The target is the cAMP-binding domain of CRP or a regulatory subunit of cAMP-dependent protein kinases, from Pseudomonadota.

Target sequence: MPSPLCHALLRNLDVFRPLSDAQLDAALRDAVPCRLEAGEVAYRQGADGAHFFVLLHGCLKVTQLTSEGDQVVVRYVNPGDMFGLACAMRQSCYPATVLAVQESVCLAWPASAWEGFIASHPQLGAIALQTMGQRLQDAHLRIQELSTDEVEQRVARAILRLVQQSGQPMQDGIGIGFPITRQDVAEMTGTTLHTVSRLLSDWKQRGIVASGRKRIVLRSPAALARLSENAQPAMDCASCLSCRDGSPAADPPAAQRAEAAAHP

Starting nanobody sequence: DVQLVESGGGLVQAGGSLGLSCAASGTTSSALSMGWYRQAPGKQREMVATSYITGTTAYADSAKGRFTISRDNAKNTVYLQMNSLKPEDTAVYYCNYYPVPRMFDPENYWGQGTQVTVSS

This is the structural model for those sequences.
């Protein structure tokens, strides 16, 4: 009897594309498909990290509560993404809540399967590292934006990122491919619902976006990109000395320190 | 509780075309896979085409290039367009529906079958 968990199901996903047939068989051995309805929680912040997952279909939202009880939207999970990786980080509990924003289907593995999962194919380890690296880069960019950007810039950048990651062509622009509320945008950008609503209404009048119930469509990517770049620094400190210590560009790149991307 | 209704079978001349459809009722959830199998007299049931929730499709070698599977998730319906039919395509064609379980051990669902006969 053919299994519904077959190689063709998984090879459409980037995470599994490089695996051999034998590696896919090993990966599927402990996998269980799970369905989540819109609004259903996959796991809560602080719960035991009993499983890791790959999303096959749908979209999930990752949230955290701050010590003050405020909810922050950290990121979204798209098909092909791994999530629930507490076991990979040797943490006993999930650091965030994950819930479905629309009907979603994932594959679940017990956390105890993680070492065998990675050992069977080194490419999975490389993919996990690339995933964590991208999440770290995104976190660094958000820290920089919170330190330097105006609220309008932050909201513009958030929408541009969502369109890049999950955009779908529409009649009059590029729609974010899952249900998203103005409150979600506020929680992503560290601002209020009222502020996001005002910005989106202004941008709608200017023909930059269209919005409706749980829906945002980008009509003018170039205009929104300009809004994301159109901050004036609090001052031009770099220009006054150009904070030029006189260092020329380094000839050999071999000794370059490339870790600090943002300078308050 | 899930019921599958196939339609579109019949008699056709070699080289002709038929379209099959299968509608699933009794469920609102998307299927992990929907597909078509066939069984000729005295032979084992074989996969013809399958459409997965990921958007990927799979075809038997005998169907590639001639058959096209598609699905409409809003209607919970899967379609099989069969072109360039040959007498060896004569079989009972069964719809298969594999739900995404909320619990382990998902059940397969099968239609009652629709006869396709290709005359020479």
């Amino acid at each position: 009897m053919p299994s519904p968990l077959c190689h063709a199901l998984l090879r459409n996903l980037d995470v599994f594309r490089p695996l051999s047939d034998a590696q896919l068989d090993a990966a599927l051995r402990d996998a269980v498909p799970c369905r989540l309805e819109a609004g259903e929680v996959a796991y809560r912040q602080g719960a035991d990290g009993a499983h890791f997952f790959v999303l096959l279909h749908g979209c999930l939202k990752v949230t955290q509560l701050t010590s003050e009880g405020d909810q922050v939207v950290v990121r979204y999970v798209n098909p092909g993404d791994m999530f629930g990786l507490a076991c990979a980080m040797r943490q006993s509990c999930y650091p965030a809540t994950v819930l479905a924003v629309q009907e979603s289907v994932c594959l679940a593995w017990p956390a105890s399967a993680w070492e065998g999962f990675i050992a069977s194919h080194p490419q999975l380890g490389a993919i996990a590292l690339q995933t964590m690296g991208q999440r770290l880069q995104d976190a660094h960019l958000r820290i920089q934006e919170l330190s330097t950007d105006e609220v309008e810039q932050r909201v513009a950048r958030a929408i541009l990122r969502l369109v890049q990651q999950s955009g779908q062509p529409m009649q009059d622009g590029i729609g974010i491919g899952f249900p998203i509320t103005r409150q979600d945008v506020a929680e992503m950008t560290g601002t209020t619902l009222h502020t996001v609503s005002r910005l989106l209404s202004d941008w709608k009048q200017r023909g930059i976006v269209a919005s409706g119930r749980k829906r945002i469509v980008l009509r003018s990517p170039a205009a929104l990109a300009r809004l994301s770049e159109n901050a004036q620094p609090a001052m031009d400190c770099a220009s006054c000395l150009s904070c030029r210590d006189g260092s020329p560009a380094a000839d050999p790149p071999a000794a370059q320190r490339a870790e600090a991307a943002a300078h308050p | 509780d899930v019921q599958l209704v196939e339609s579109g079978g019949g008699l056709v001349q070699a080289g002709g075309s038929l379209g099959l459809s299968c509608a699933a009722s009794g469920t609102t959830s998307s299927a992990l896979s929907m597909g078509w199998y066939r069984q000729a007299p005295g032979k084992q049931r074989e996969m013809v085409a399958t459409s997965y929730i990921t958007g990927t499709t799979a075809y038997a070698d005998s169907a590639k290039g001639r058959f096209t599977i598609s699905r409409d998730n809003a209607k919970n319906t899967v379609y099989l367009q069969m072109n360039s039919l040959k007498p060896e395509d004569t079989a009972v064609y069964y719809c298969n529906y594999y739900p995404v379980p909320r619990m382990f051990d998902p059940e397969n669902y099968w239609g009652q079958g629709t006869q396709v006969t290709v005359s020479s």

Every structure and every shift in binding described here comes from computation; none has been measured. Residues are numbered sequentially along each chain as shown.

The first round tests Y52F, in CDR2 of the nanobody. The incumbent is the starting design, which the model cannot place reliably on the target, so the contacts of Y52 are unknown. The mutation is predicted to diminish binding, and the starting design remains the incumbent. F52 has no dependable placement either. Phenylalanine keeps the aromatic ring and loses only the hydroxyl, so that polar group may matter, but without a trustworthy pose this stays a guess.

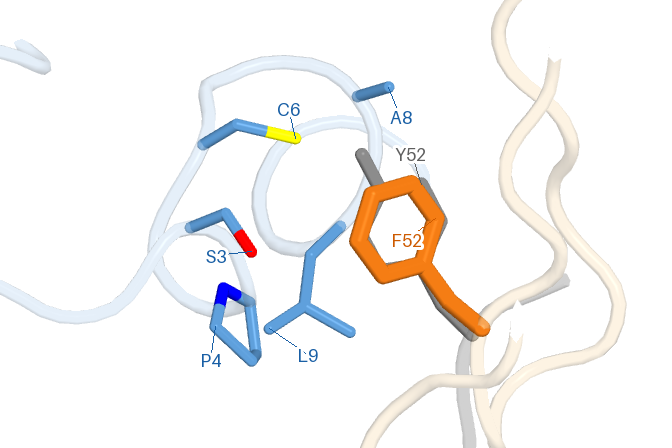
Close-up of Y52F, with the old side chain in gray, the new one in orange and target residues S3, P4, C6, A8 and L9 in blue. In every panel, a dashed line is a polar contact in that particular model; the description keeps to bonds found in a majority of the models.

In the second round the mutation is M103R, in CDR3. Here too the incumbent offers no reliable pose, so what M103 touches cannot be said. M103R is predicted to boost binding by a large margin and becomes the incumbent. The complex now has a pose that can be read, although R103 itself makes no lasting contact with the target. The mutation swaps a nonpolar side chain for a positively charged one, but the contacts do not explain why that helps so much.

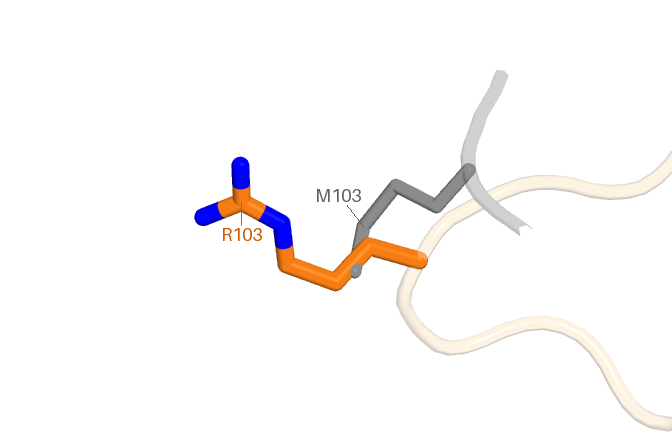
Close-up of M103R, with the old binder laid onto the new pose; no target residue is close enough to be drawn.

The next mutation, L32E, falls in CDR1. In the incumbent, L32 lies against the target's P4, in an N-terminal loop, and P33, in a strand. Binding is predicted to diminish sharply, and the incumbent stays. With E32 the model no longer finds a reliable pose. A plausible reason is that a charged side chain is poorly suited to a nonpolar spot between two prolines.

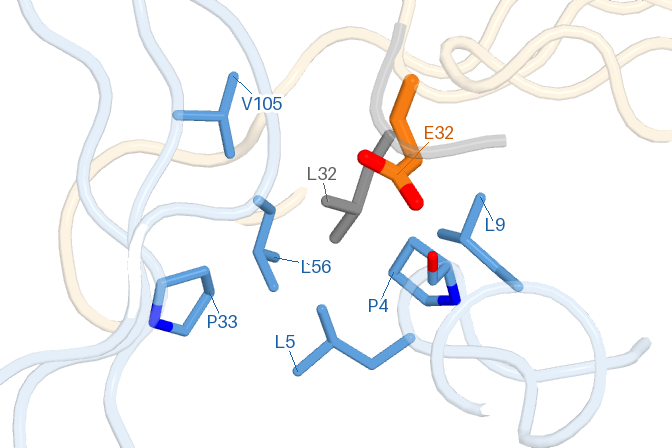
Close-up of L32E, with target residues P4, L5, L9, P33, L56 and V105.

S29F also changes CDR1. S29 sits against the target's R35 in the incumbent. The larger aromatic residue is predicted to diminish binding, so the incumbent is kept. F29 does reach more of the target, touching R35, L36, E37 and E103, and the binder's T56 gains contact with N12. Elsewhere in CDR2, however, Y52 loses P4, I53 loses L56, and T54 loses its hydrogen bond to the backbone of L9. The bulk of phenylalanine may be gaining local contacts at the expense of better ones in CDR2.

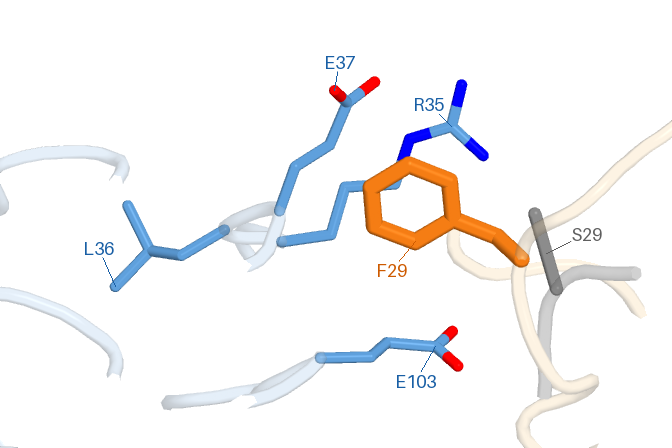
Close-up of S29F, with target residues R35, L36, E37 and E103.

One position along, the mutation is S30R. In the incumbent, S30 hydrogen-bonds to the target's E103 through both its backbone and its side chain. S30R is predicted to diminish binding, and the incumbent remains. Yet R30 keeps the backbone bond, forms a salt bridge with E103, and both packs against and hydrogen-bonds to H57. The binder's I53 loses its contact with L56. It may be that so large and charged a side chain costs more here than its added contacts return.

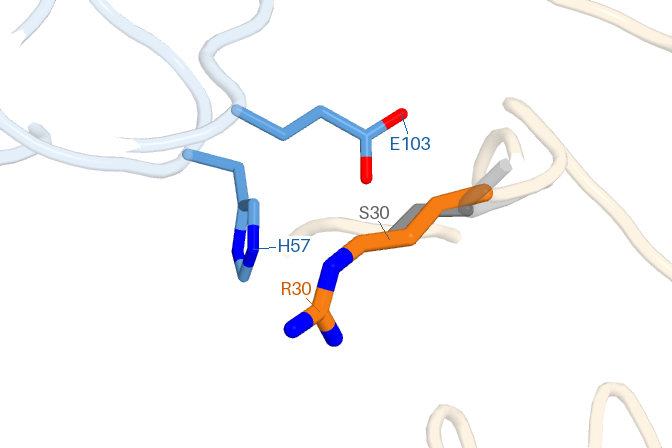
Close-up of S30R, with target residues H57 and E103.

The following round turns to CDR2 with I53M. I53 rests against L56 and H57, neighbors on a target strand, and V105 on another. The mutation is predicted to diminish binding by a wide margin and is not carried forward. No reliable pose survives with M53. Both side chains are nonpolar, so the difference probably lies in shape: isoleucine is compact and branched, methionine longer and more flexible.

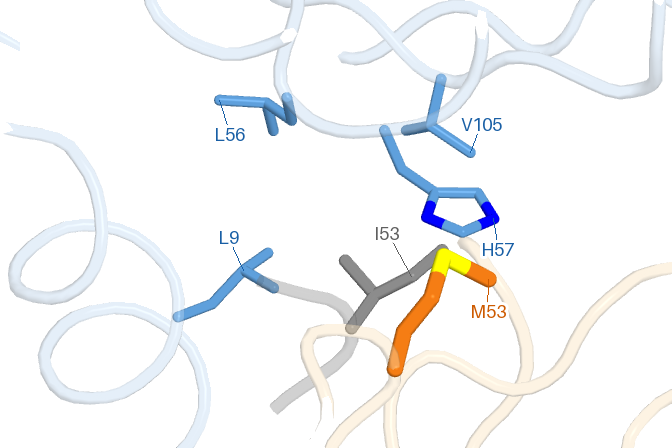
Close-up of I53M, with target residues L9, L56, H57 and V105.

S30N returns to CDR1, where the incumbent's S30 still holds E103 with its backbone and side-chain hydrogen bonds. This time binding is predicted to be essentially unchanged, and the incumbent stays. N30 reproduces both bonds to E103, while two contacts elsewhere disappear: I53 with L56, and the binder's R102 with the target's R35. Asparagine is a modest, uncharged, polar replacement for serine, which may be why so little changes.

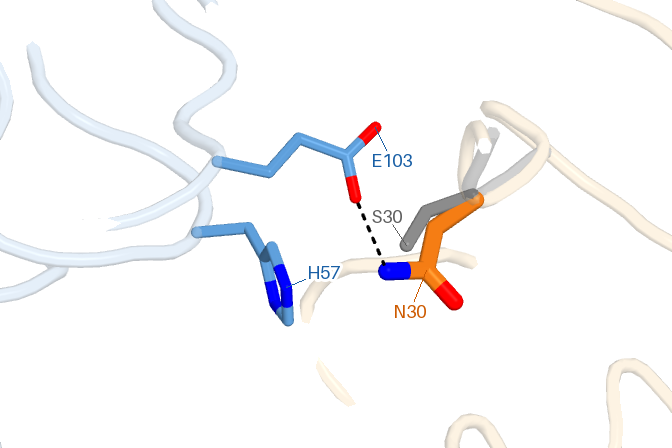
Close-up of S30N, with target residues H57 and E103.

G55S is a small mutation in CDR2. In the incumbent, G55 only grazes the target's N12, a loop residue. The prediction is for no real change in binding, and the incumbent is retained. S55 grazes N12 just as glycine did; nearby, T54 gains a backbone hydrogen bond to N12, while R102 loses a salt bridge with E37. A small, uncharged side chain seems to be tolerated at this edge.

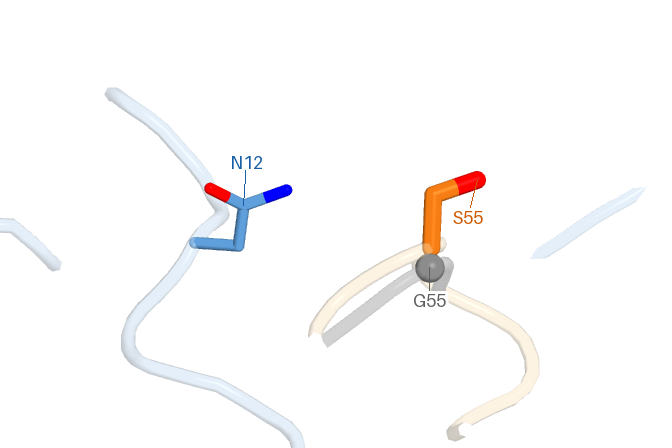
Close-up of G55S, with target residue N12.

In CDR3, the mutation Y98R replaces a tyrosine that packs against the target's P4. It is predicted to diminish binding severely, leaving the incumbent in place. The model finds no dependable pose for R98. Aromatic rings commonly pack well on proline, and a charged, non-aromatic side chain probably cannot stand in for one here.

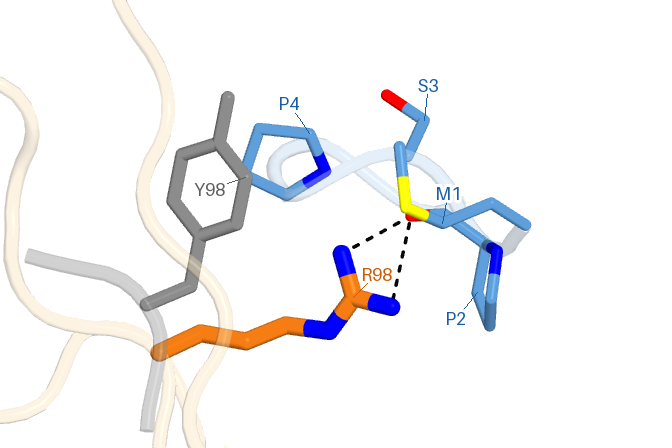
Close-up of Y98R, with target residues M1, P2, S3 and P4.

Position 30 is tested again with S30I. As before, S30 in the incumbent bonds to E103 through its backbone and its side chain. S30I is predicted to boost binding and becomes the new incumbent. I30 keeps the backbone hydrogen bond, gives up the side-chain one, and packs against H57 and E103. R102 loses its contact with R35 and its salt bridge with E37. The likely gain is the nonpolar packing, which seems to suit this position better than arginine's charge or asparagine's polarity.

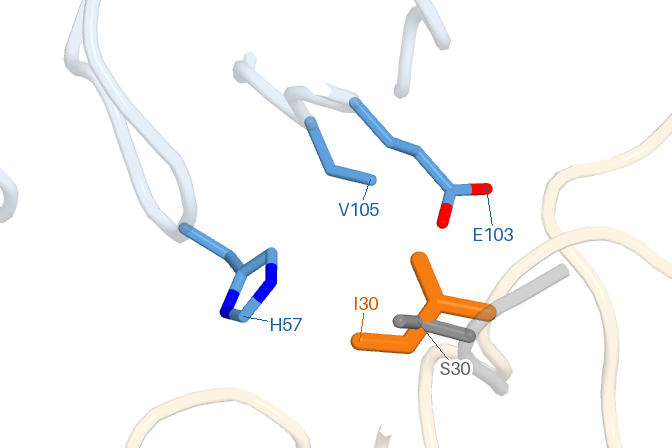
Close-up of S30I, with target residues H57, E103 and V105.

V100I adds a single carbon to a CDR3 side chain. In the incumbent, V100 packs against P33, C34 and R35 on one target strand, and V105 on another. The mutation is predicted to diminish binding drastically, so the incumbent holds. With I100 the reliable pose is gone. Since the two side chains are so alike chemically, the inference is one of size: valine may already fill the space available.

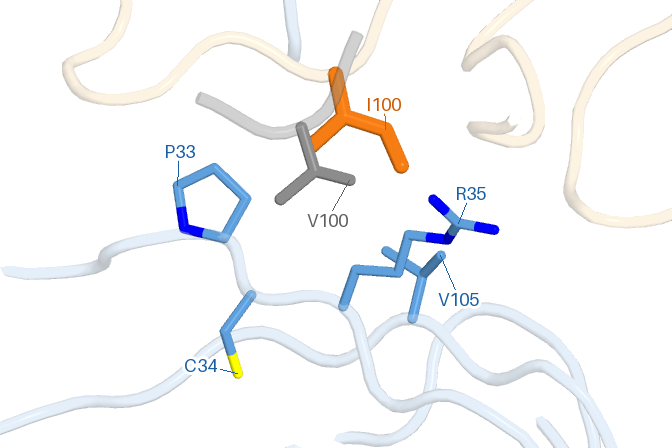
Close-up of V100I, with target residues P33, C34, R35 and V105.

G55D places an acidic residue where the incumbent's glycine grazes N12 from CDR2. It is predicted to diminish binding, and the incumbent does not change. D55 still only grazes N12, while the binder's Y52 loses its contact with P4. Because the small, uncharged serine is tolerated at this position, the negative charge is the likelier problem.

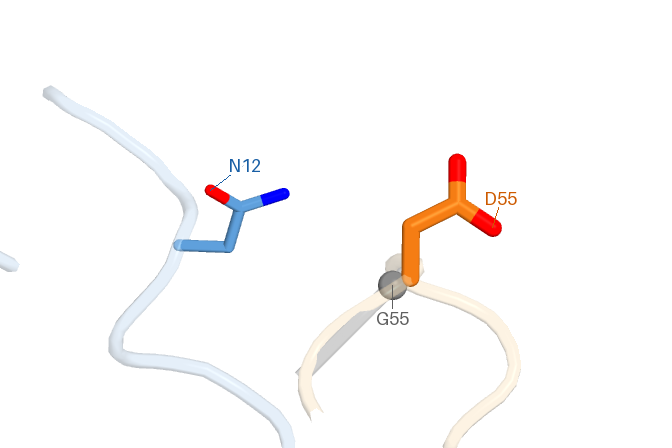
Close-up of G55D, with target residue N12.

N96E also introduces an acidic residue, now in CDR3, where N96 has no lasting contact with the target. Binding is predicted to stay about the same, and the incumbent is kept. E96 makes no lasting contact either, which fits a side chain whose charge has little to act on.

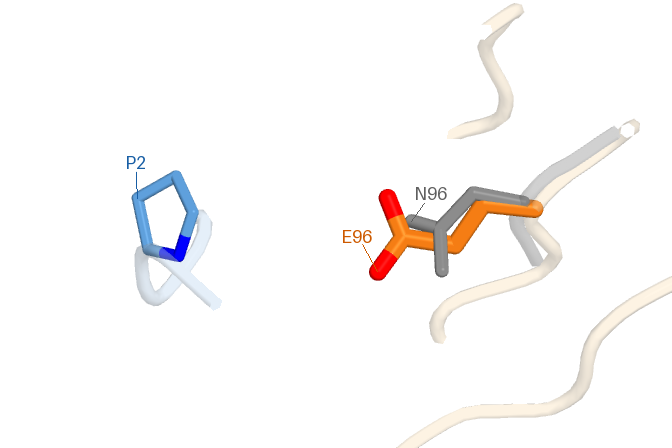
Close-up of N96E, with target residue P2.

Y52L brings the work back to CDR2. In the incumbent, Y52 packs against P4 and C6 in the target's N-terminal loop and A8 and L9 in the helix that follows. The mutation is predicted to diminish binding heavily and is set aside. L52 leaves the model without a reliable pose. Leucine is nonpolar but lacks both the ring and the hydroxyl, so nonpolar character alone is probably not enough here.

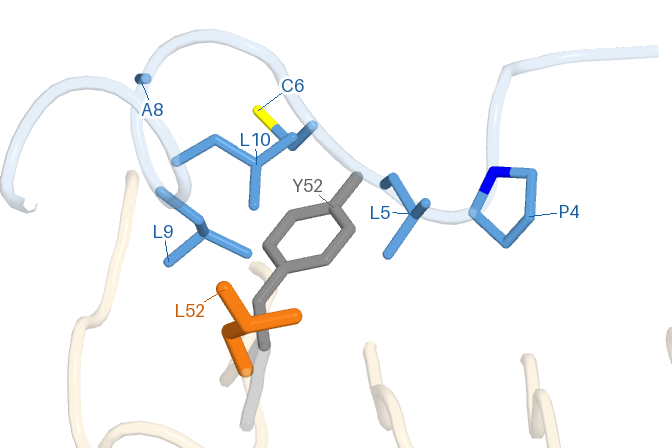
Close-up of Y52L, with target residues P4, L5, C6, A8, L9 and L10.

P101I lies in CDR3, where the incumbent's P101 packs against the target's P33. It is predicted to boost binding and takes over as the incumbent. I101 makes a backbone hydrogen bond to R35 in place of the P33 contact. Its neighbor R103 now packs against C34 and forms a salt bridge with E40, and R102 no longer sets its like charge close to R35. T56 trades A8 for N12, and V100 loses V105. The improved charge pairing is a reasonable explanation, though several contacts shift together.

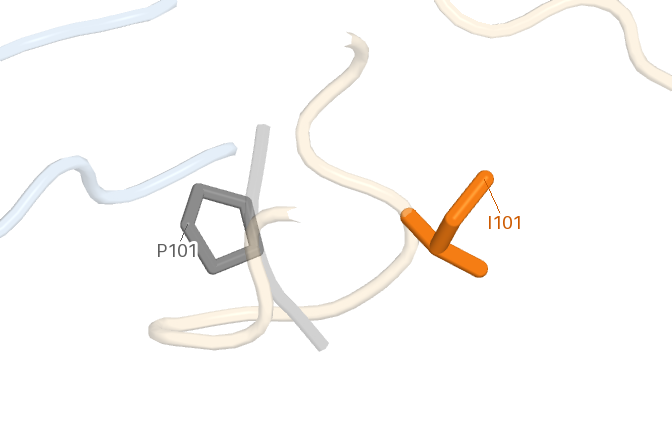
Close-up of P101I, with the old binder laid onto the new pose; no target residue is close enough to be drawn.

S33K changes a CDR1 residue that, in the incumbent, just grazes the target's P4. It is predicted to diminish binding greatly, and the incumbent stands. K33 does engage the target, packing against P4 and hydrogen-bonding to the backbone of S3, and T56 gains a hydrogen bond to N12. But Y52 loses P4, and T56 loses its hydrogen bond to the backbone of A8. The long, charged lysine may be crowding out the tyrosine.

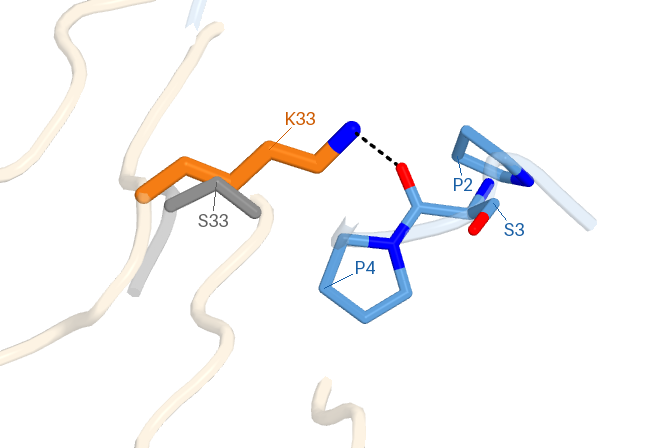
Close-up of S33K, with target residues P2, S3 and P4.

R102N removes a positive charge from CDR3, where the incumbent's R102 comes only marginally near the target's R35. Binding is predicted to hold steady, and the incumbent is unchanged. N102 lies just as marginally near R35. T56 loses N12, and V100 loses P33 and C34, yet the prediction barely moves, which the contacts do not explain. Arginine's charge appears dispensable here.

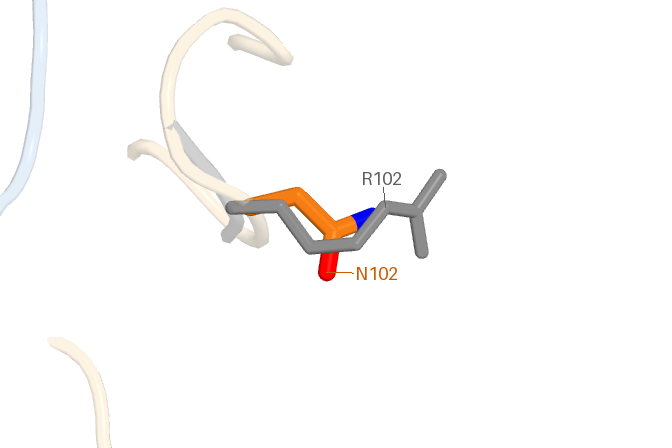
Close-up of R102N; no target residue is close enough to be drawn.

The best design overall therefore carries M103R, S30I and P101I. It is predicted to bind far better than the starting design, with a pose the model now holds confidently.

Final nanobody sequence: DVQLVESGGGLVQAGGSLGLSCAASGTTSIALSMGWYRQAPGKQREMVATSYITGTTAYADSAKGRFTISRDNAKNTVYLQMNSLKPEDTAVYYCNYYPVIRRFDPENYWGQGTQVTVSS

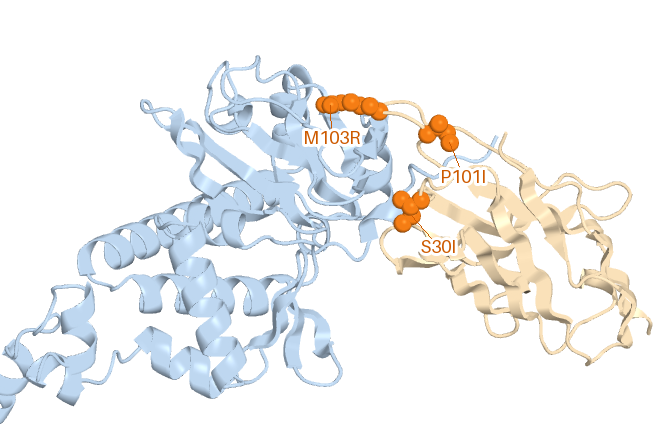
The whole final complex, with the target in pale blue, the binder in pale orange and the side chains that differ from the start as orange spheres.

For this target, the predictions favor a largely nonpolar interface with a few well-placed polar contacts. Y52 and Y98 meet the N-terminal loop around P4, and Y52 extends to A8 and L9. An aromatic side chain looks important at both: leucine fails at 52 and arginine at 98, while the loss from Y52F hints that the hydroxyl at 52 helps too. L32 should stay nonpolar against P4 and P33; glutamate there is predicted to be very costly.

I53 and V100 appear to need their exact shapes, since even the nonpolar replacements tried, methionine and isoleucine, cost the model its pose. At position 30, a branched nonpolar residue beside H57 and E103 is favored, asparagine is neutral and arginine is worse.

In CDR3, arginine at 103 is favored and, in the final model, pairs with E40. That pairing appears only alongside P101I, so the benefit of isoleucine at 101 cannot be separated from it. T54 and T56 hydrogen-bond to the backbone of L9 and A8; neither was varied, but mutations that disturb those bonds are predicted to weaken binding.

The predictions advise against bulk at 29, lysine at 33 and a negative charge at 55. Positions 96 and 102 tolerate the changes tried, so they offer room for variation but little expected gain.